# Reshaping a nanobody against thioredoxin

The target is thioredoxin from Lachnospiraceae: MKKRITDADYQEEVLNCPLPVLVEFFASWCPKCAMMEHTLDEIAAGHEDRLHVVQIEIEESPSLASAFDIQTVPTFVLFQNGTPIAAAAGMLSKGTLLEMLSIL

The starting nanobody, numbered sequentially rather than by an antibody scheme: QVQLQESGGGLVQAGGSLRLSCAASGNILNSIQLGWYRQAPGKEREFVAGILKGDYTNYADSVKGRFTISRDNAKNTVYLQMNSLKPEDTAVYYCAVARVRGSSGFRIKPYWGQGTQVTVSS

Backbone model:
Amino acid sequence: MKKRITDADYQEEVLNCPLPVLVEFFASWCPKCAMMEHTLDEIAAGHEDRLHVVQIEIEESPSLASAFDIQTVPTFVLFQNGTPIAAAAGMLSKGTLLEMLSIL
Amino acid sequence: QVQLQESGGGLVQAGGSLRLSCAASGNILNSIQLGWYRQAPGKEREFVAGILKGDYTNYADSVKGRFTISRDNAKNTVYLQMNSLKPEDTAVYYCAVARVRGSSGFRIKPYWGQGTQVTVSS
């Protein structure tokens, strides 16, 4: 299932994760981020054992959000082998997220 | 295209120090992430240290306080200063750089070096 983490968990959950990781940068006050919850649950369920899905709240982890230059929430970053391989800002359809995942 | 060449590996006594360098053929100023990974024989590659745009740094718990990642944008180079080396640090060390790819929209391209051997004797 998807997992909410902070910058304290970033190294273990993202950088040292053996699976590809889909990261959502979000804000608790963001309606578009709330609307993404169902889509992310579907993505996580459809990729069990093949994808780690994590969420990072930008005000809880401000230094990490700043390091990724997060200007819009939600913003998605896909990691493989600990390195980012794709990023997209804004609300994304399931189809667009699946297209991003096809890079794997 | 970015080509990466690691250097500075070698054989060192436990407790010693080495400085790894990763020279890039392309401009690394646009890189989202620069990092060092290592792989010991028979083990999976593991994250060692990373630096994001804006100099946000991360270290594996096993190297915290002993290793320091840095970058020199003028020389197009990433460094890993490794102090207080232990036999457990013996591995091939790889440099990785992730850059935004042209006008692809959301695609980012990771580049990997060939690796440099670090061997720490007891």
């Amino acid at each position: 299932m998807k997992k909410r983490i902070t910058d304290a968990d970033y190294q273990e959950e993202v950088l040292n994760c053996p699976l590809p990781v889909l990261v959502e940068f979000f804000a608790s006050w963001c309606p578009k981020c709330a609307m993404m919850e169902h889509t992310l649950d579907e993505i996580a369920a459809g990729h069990e054992d093949r994808l780690h899905v994590v969420q990072i709240e930008i005000e809880e982890s401000p230094s990490l959000a700043s390091a990724f230059d997060i200007q819009t929430v939600p913003t998605f970053v896909l990691f493989q082998n600990g390195t980012p391989i794709a990023a997209a800002a804004g609300m994304l359809s399931k189809g667009t997220l699946l297209e991003m995942l096809s890079i794997l | 295209q970015v080509q990466l060449q690691e250097s500075g590996g070698g054989l060192v006594q436990a407790g010693g120090s080495l400085r790894l360098s990763c020279a890039a053929s392309g401009n690394i100023l646009n890189s989202i992430q620069l990092g060092w990974y290592r792989q010991a024989p028979g083990k999976e590659r593991e994250f060692v240290a990373g630096i994001l745009k804006g100099d946000y740094t991360n270290y594996a718990d096993s190297v915290k306080g002993r290793f320091t990642i840095s970058r020199d944008n003028a020389k197009n180079t990433v460094y890993l200063q490794m102090n207080s080396l232990k036999p457990e640090d013996t591995a091939v060390y790889y440099c990785a750089v992730a850059r935004v790819r042209g006008s692809s929209g959301f695609r980012i391209k990771p580049y990997w070096g060939q690796g440099t051997q670090v061997t720490v004797s007891s």

Nothing here is measured; every structure and every effect on binding is a model's prediction.

## Where CDR2 and CDR3 meet the target

Suppose the binder has tryptophan in place of Tyr56, in CDR2. What happens to binding?

Result: Predicted binding stays put. Tyrosine lies against the target's helical Ser63, Leu64 and Ala67. Tryptophan keeps Leu64 and trades the others for Asp7 and Tyr10, apparently an even exchange. The starting sequence remains the working design, on which each mutant is built until one improves on it.

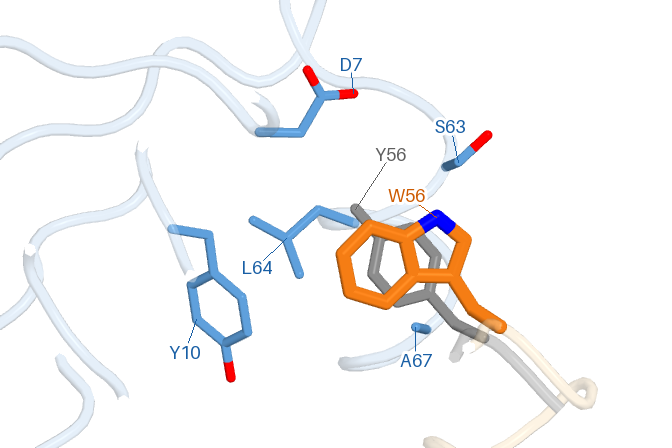
Tryptophan (orange) in place of Tyr56 (gray), with target Asp7, Tyr10, Ser63, Leu64 and Ala67 (blue). Only one of the repeated predictions is pictured each time, with dashes for its possible hydrogen bonds; some don't hold up in repeat predictions, and the text doesn't count them.

Does proline in place of Ile108, together with arginine in place of Pro110, improve binding?

Result: No, predicted binding is worse. In CDR3, Ile108 covers the target's strand residues Pro84, Ile85 and Ala86, and its backbone hydrogen-bonds to that of Ile85, which binder Pro110 also touches. The mutant cannot be placed reliably. Proline lacks the amide hydrogen used in strand pairing, but either change could be responsible.

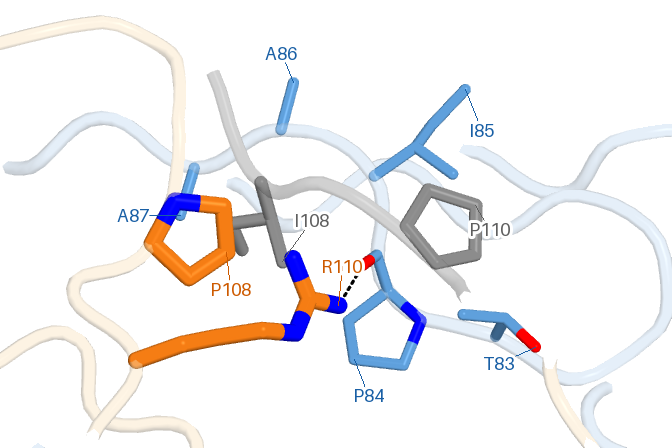
Proline in place of Ile108 and arginine in place of Pro110, with target Thr83 through Ala87.

What is the expected affinity change with methionine in place of Ile108?

Result: A decrease. Isoleucine's fit along the target strand gives way to an uncertain binding position. Methionine is also hydrophobic, but its more flexible chain may hold this segment less firmly.

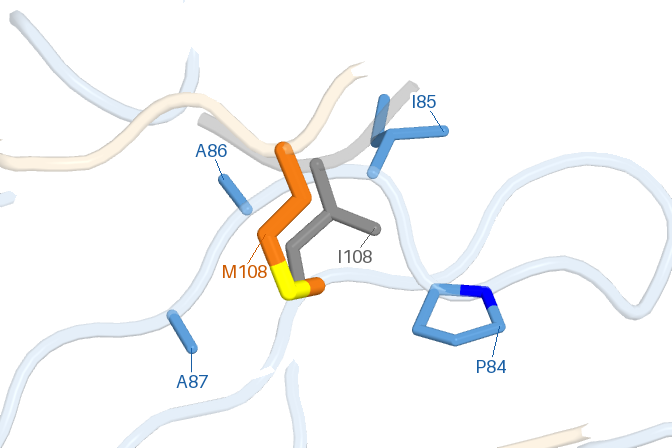
Methionine in place of Ile108, with target Pro84 through Ala87.

How is binding affected by tryptophan in place of Ile108?

Result: Hardly at all, by prediction. Tryptophan preserves the backbone bond to target Ile85, leaves Pro84 and reaches Ala87. Binder Tyr37 now hydrogen-bonds to target Thr83 rather than resting against it. There seems to be room for a rigid ring, but no advantage, so isoleucine stays.

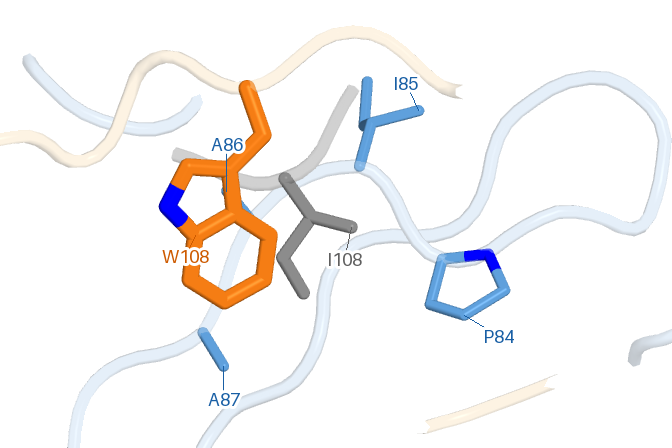
Tryptophan in place of Ile108, with target Pro84 through Ala87.

Is the mutant with phenylalanine in place of Tyr56 going to bind worse?

Result: Yes, it is predicted to. Its placement is too uncertain to show what becomes of the contacts with target Ser63, Leu64 and Ala67. Tyrosine and tryptophan both carry a polar group that phenylalanine lacks. That may matter, although neither shows a hydrogen bond to the target.

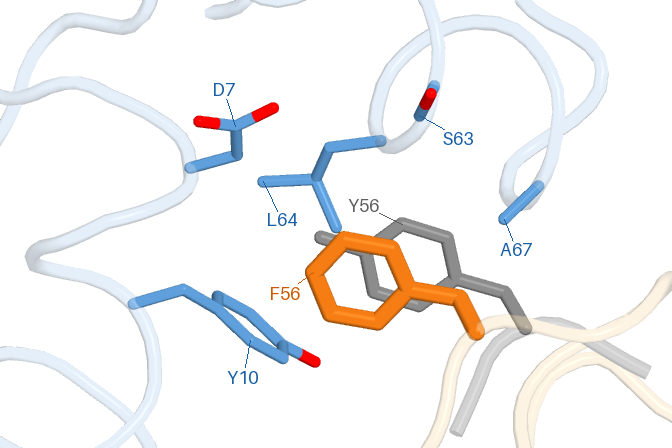
Phenylalanine in place of Tyr56, with target Asp7, Tyr10, Ser63, Leu64 and Ala67.

With aspartate in place of Leu52, also in CDR2, what happens to binding?

Result: Predicted binding falls sharply. Leucine sits on the target's nonpolar Ala67 and Phe68, and the mutant finds no dependable position. A carboxylate here would probably shed water without gaining a polar partner.

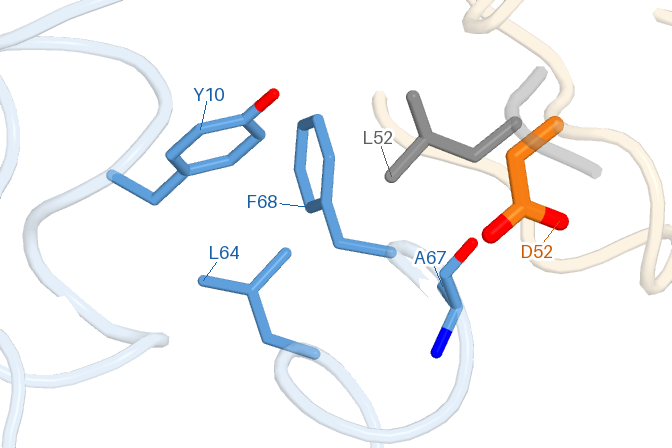
Aspartate in place of Leu52, overlaid on the earlier pose, with target Tyr10, Leu64, Ala67 and Phe68.

## Along CDR3 and CDR1

Does aspartate in place of Gly105, in CDR3, improve binding?

Result: No, the prediction is roughly neutral. Glycine only grazes target Ala87, and aspartate makes no lasting contact, so its charge presumably stays in water. A hydrogen bond appears between binder Gln33 and target Tyr10 without evident benefit.

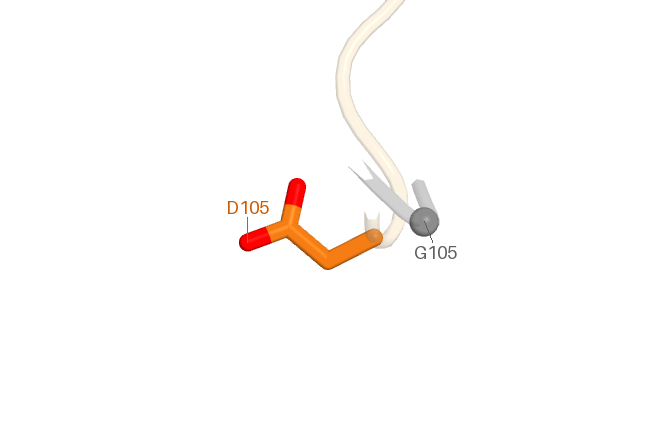
Aspartate in place of Gly105, with no target residue near enough to draw.

What affinity change should we expect from leucine in place of Ile32, in CDR1?

Result: None to speak of in the model. Both isomers touch target Phe68 and Pro84, suggesting that this hydrophobic spot accepts either branching pattern.

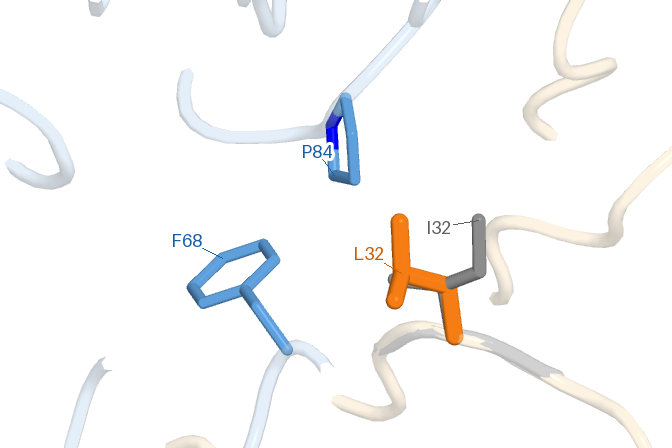
Leucine in place of Ile32, with target Phe68 and Pro84.

How is binding affected by glutamate in place of Lys109, in CDR3?

Result: Positively, by prediction, and Glu109 enters the working design. Neither residue holds a contact with the target. Binder Gln33 gains a hydrogen bond to target Tyr10, but it does so in the neutral Asp105 mutant too. The contacts do not explain why this charge reversal helps.

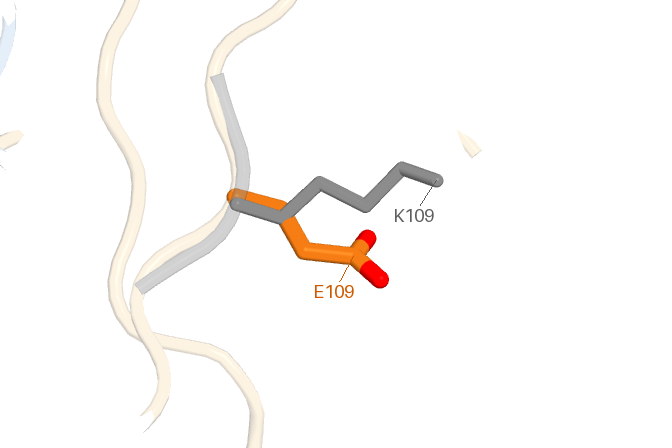
Glutamate in place of Lys109, with no target residue near enough to draw.

Will valine in place of Ala96, at the base of CDR3, make binding worse?

Result: No, predicted binding is about equal. Alanine just brushes target Thr83, while the larger valine settles against it. The added contact seems worth little, and alanine stays.

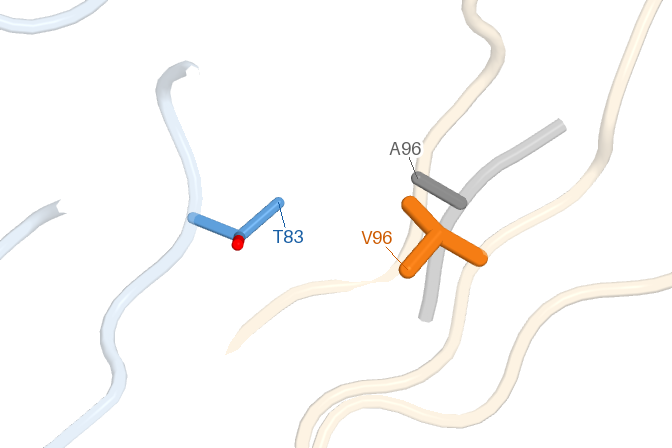
Valine in place of Ala96, with target Thr83.

Suppose CDR3 carries histidine in place of Phe106. What happens to binding?

Result: Predicted binding increases, and His106 is kept. Phenylalanine makes a backbone hydrogen bond with target Ala87 and leans on Ala88, Glu99, Met100 and Ile103. Histidine only skims Ala86 and Ala87, so the contacts cannot account for the gain. Perhaps a smaller, more polar ring suits the loop.

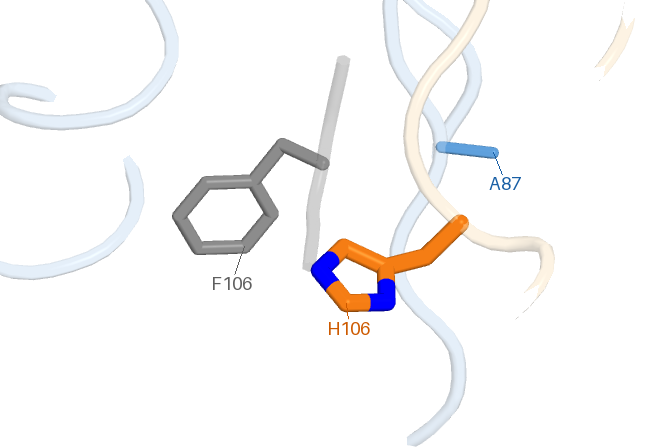
Histidine in place of Phe106, with target Ala87 and the old binder overlaid on the new pose.

## Around the target's Phe68 and neighboring strand

Does proline in place of Leu52 improve binding?

Result: No, it makes predicted binding far worse, and no reliable arrangement emerges. Proline probably cannot cover target Ala67 and Phe68 as leucine does, and may distort CDR2. Like aspartate, it takes away a projecting hydrophobic side chain.

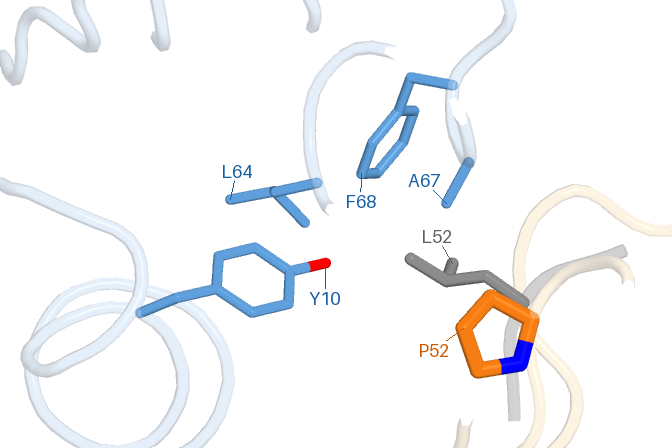
Proline in place of Leu52, overlaid on the earlier pose, with target Tyr10, Leu64, Ala67 and Phe68.

What is the expected affinity change with phenylalanine in place of Ile32?

Result: A decrease. The ring keeps target Phe68 but loses Pro84, and binder Phe47 loses a backbone hydrogen bond to target Asn16. Since leucine is tolerated, the difficulty is probably the ring's bulk or shape.

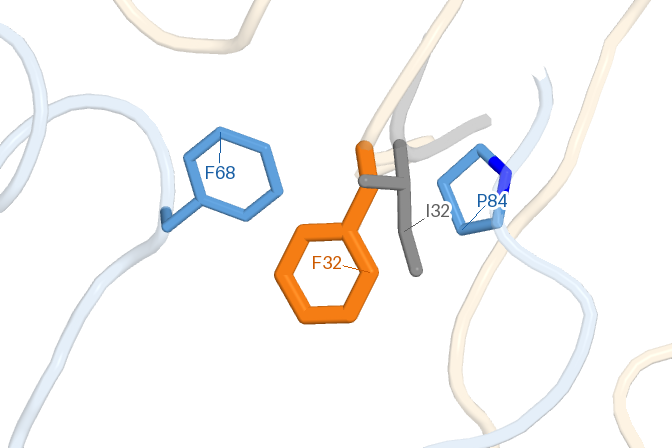
Phenylalanine in place of Ile32, with target Phe68 and Pro84.

How is binding affected by arginine in place of Pro110 on its own?

Result: Very negatively, in the model. Proline's contact with target Ile85 gives way to a hydrogen bond to the Pro84 backbone, and the binder shifts. CDR2 gains contacts with target Tyr10 and Ala67, but binder Tyr37 lets go of target Gly82, and binder Gln33 loses its bond to Tyr10. Proline's compact, rigid ring may help set the binder's orientation.

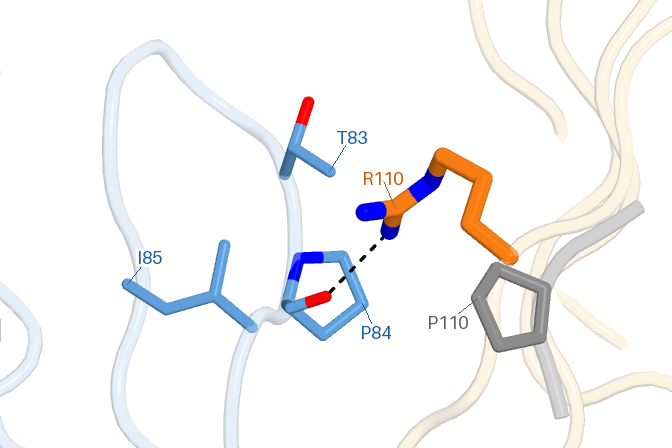
Arginine in place of Pro110, with target Thr83, Pro84 and Ile85 and the old binder overlaid on the new pose.

Is a mutant with alanine in place of Lys53 and isoleucine in place of His106 going to bind worse?

Result: Yes, far worse by prediction. Beforehand, Lys53 in CDR2 lightly touches target Ala67 and Asp69, as His106 does Ala86 and Ala87. Afterward, the binder's position is uncertain. Losing a positive charge near Asp69 could hurt, as could a branched residue in CDR3, but the effects cannot be separated.

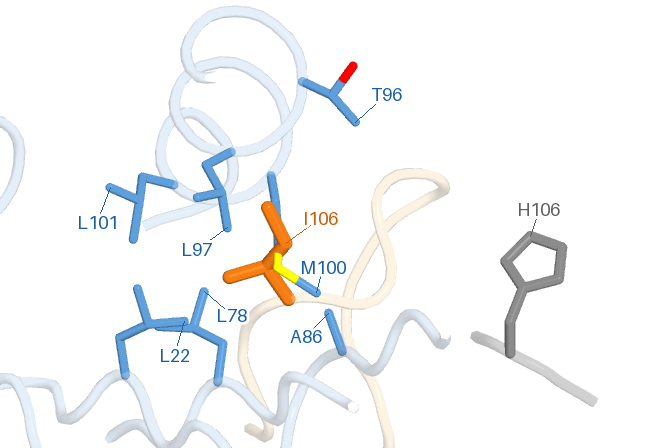
Isoleucine in place of His106, overlaid on the earlier pose, with target residues including Ala86, Thr96, Leu97 and Met100.

With glycine in place of Ala96, what happens to binding?

Result: Predicted binding drops steeply. The faint touch on target Thr83 disappears, and binder Ile32, Tyr37 and Phe47 lose their packing against target Pro84, Gly82 and Gln11, respectively. New contacts with target Ala67 and Ala87 do not compensate. Since alanine and valine both serve, glycine may loosen the base of CDR3.

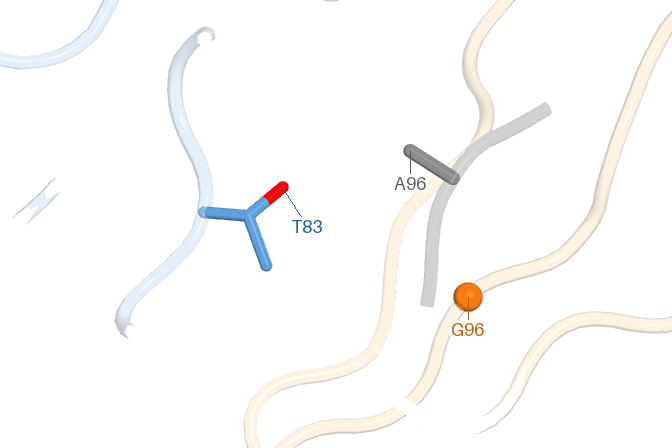
Glycine in place of Ala96, with target Thr83.

## CDR2 and the target's helices

Does arginine in place of Gly54 improve binding?

Result: Yes, predicted binding improves greatly, and Arg54 joins the working design. Glycine has no stable contact, whereas arginine lies against target Ser66, hydrogen-bonds to its backbone and forms a salt bridge with Asp69 in the adjoining loop. This long, positive side chain apparently outweighs contacts lost elsewhere with target Tyr10, Thr83 and Pro84.

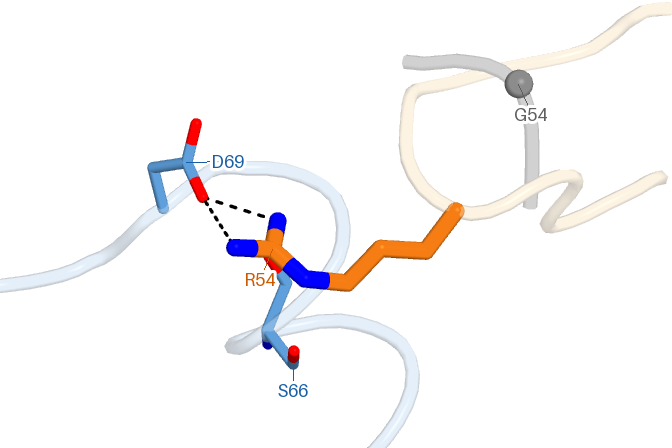
Arginine in place of Gly54, with target Ser66 and Asp69 and the old binder overlaid on the new pose.

How is binding affected by glycine in place of Asn58, together with proline in place of Val100 in CDR3?

Result: Positively, by prediction, and both are kept. Asparagine rests on target Tyr10 and Leu15, while glycine merely brushes Gln11 and Leu15. Binder position 100 has no firm contact either way. In the framework, Tyr37 moves its hydrogen bond from target Gly82 to Thr83, and Arg45 gains a backbone bond to target Asn81. Altered loop shapes may let the binder settle differently, but neither change can be credited alone.

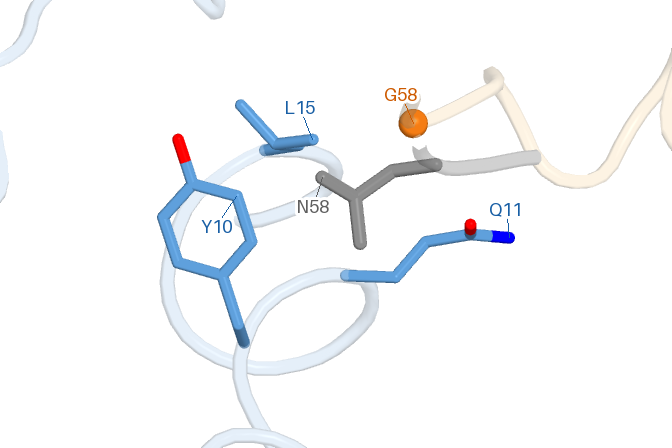
Glycine in place of Asn58, with target Tyr10, Gln11 and Leu15.

## The whole interface

The best design carries Arg54, Gly58, Pro100, His106 and Glu109, and is predicted to bind far better than the start: QVQLQESGGGLVQAGGSLRLSCAASGNILNSIQLGWYRQAPGKEREFVAGILKRDYTGYADSVKGRFTISRDNAKNTVYLQMNSLKPEDTAVYYCAVARPRGSSGHRIEPYWGQGTQVTVSS

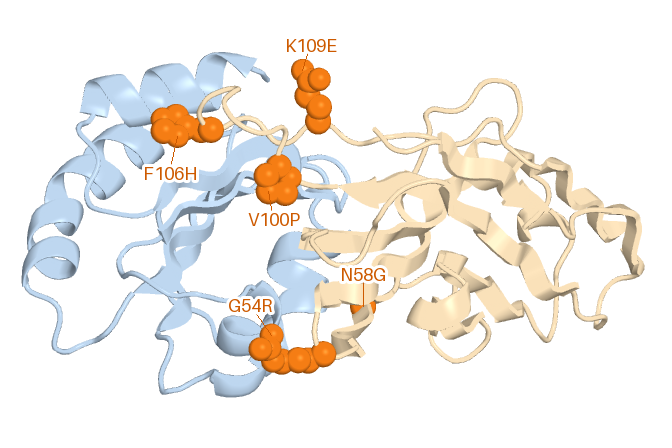
The final complex, with the target pale blue, the binder pale orange and the changed side chains as orange spheres.

What does this target want from a binder? The predictions favor backbone pairing along its strand: in the confidently modelled final complex, binder Ile108 pairs with target Ile85, and His106 now pairs with Ala87. Position 108 accepts isoleucine or tryptophan, and 106 prefers histidine to phenylalanine. Binder Gln33, Tyr37, Arg45 and Phe47 add hydrogen bonds along target Asn81 to Thr83.

Around target Phe68, the predictions favor leucine at binder position 52 and isoleucine or leucine at 32, with an aromatic bearing a polar group at 56. Near target Ser66 and Asp69 they favor positive charge: Arg54 ends up bonded to Ser66, while Lys53 takes the salt bridge. Glu109 and the Gly58 and Pro100 pair are favored for less clear reasons.

The predictions argue against aspartate or proline at binder position 52, phenylalanine at 32 or 56, methionine at 108, arginine at 110, glycine at 96, and Ala53 combined with Ile106.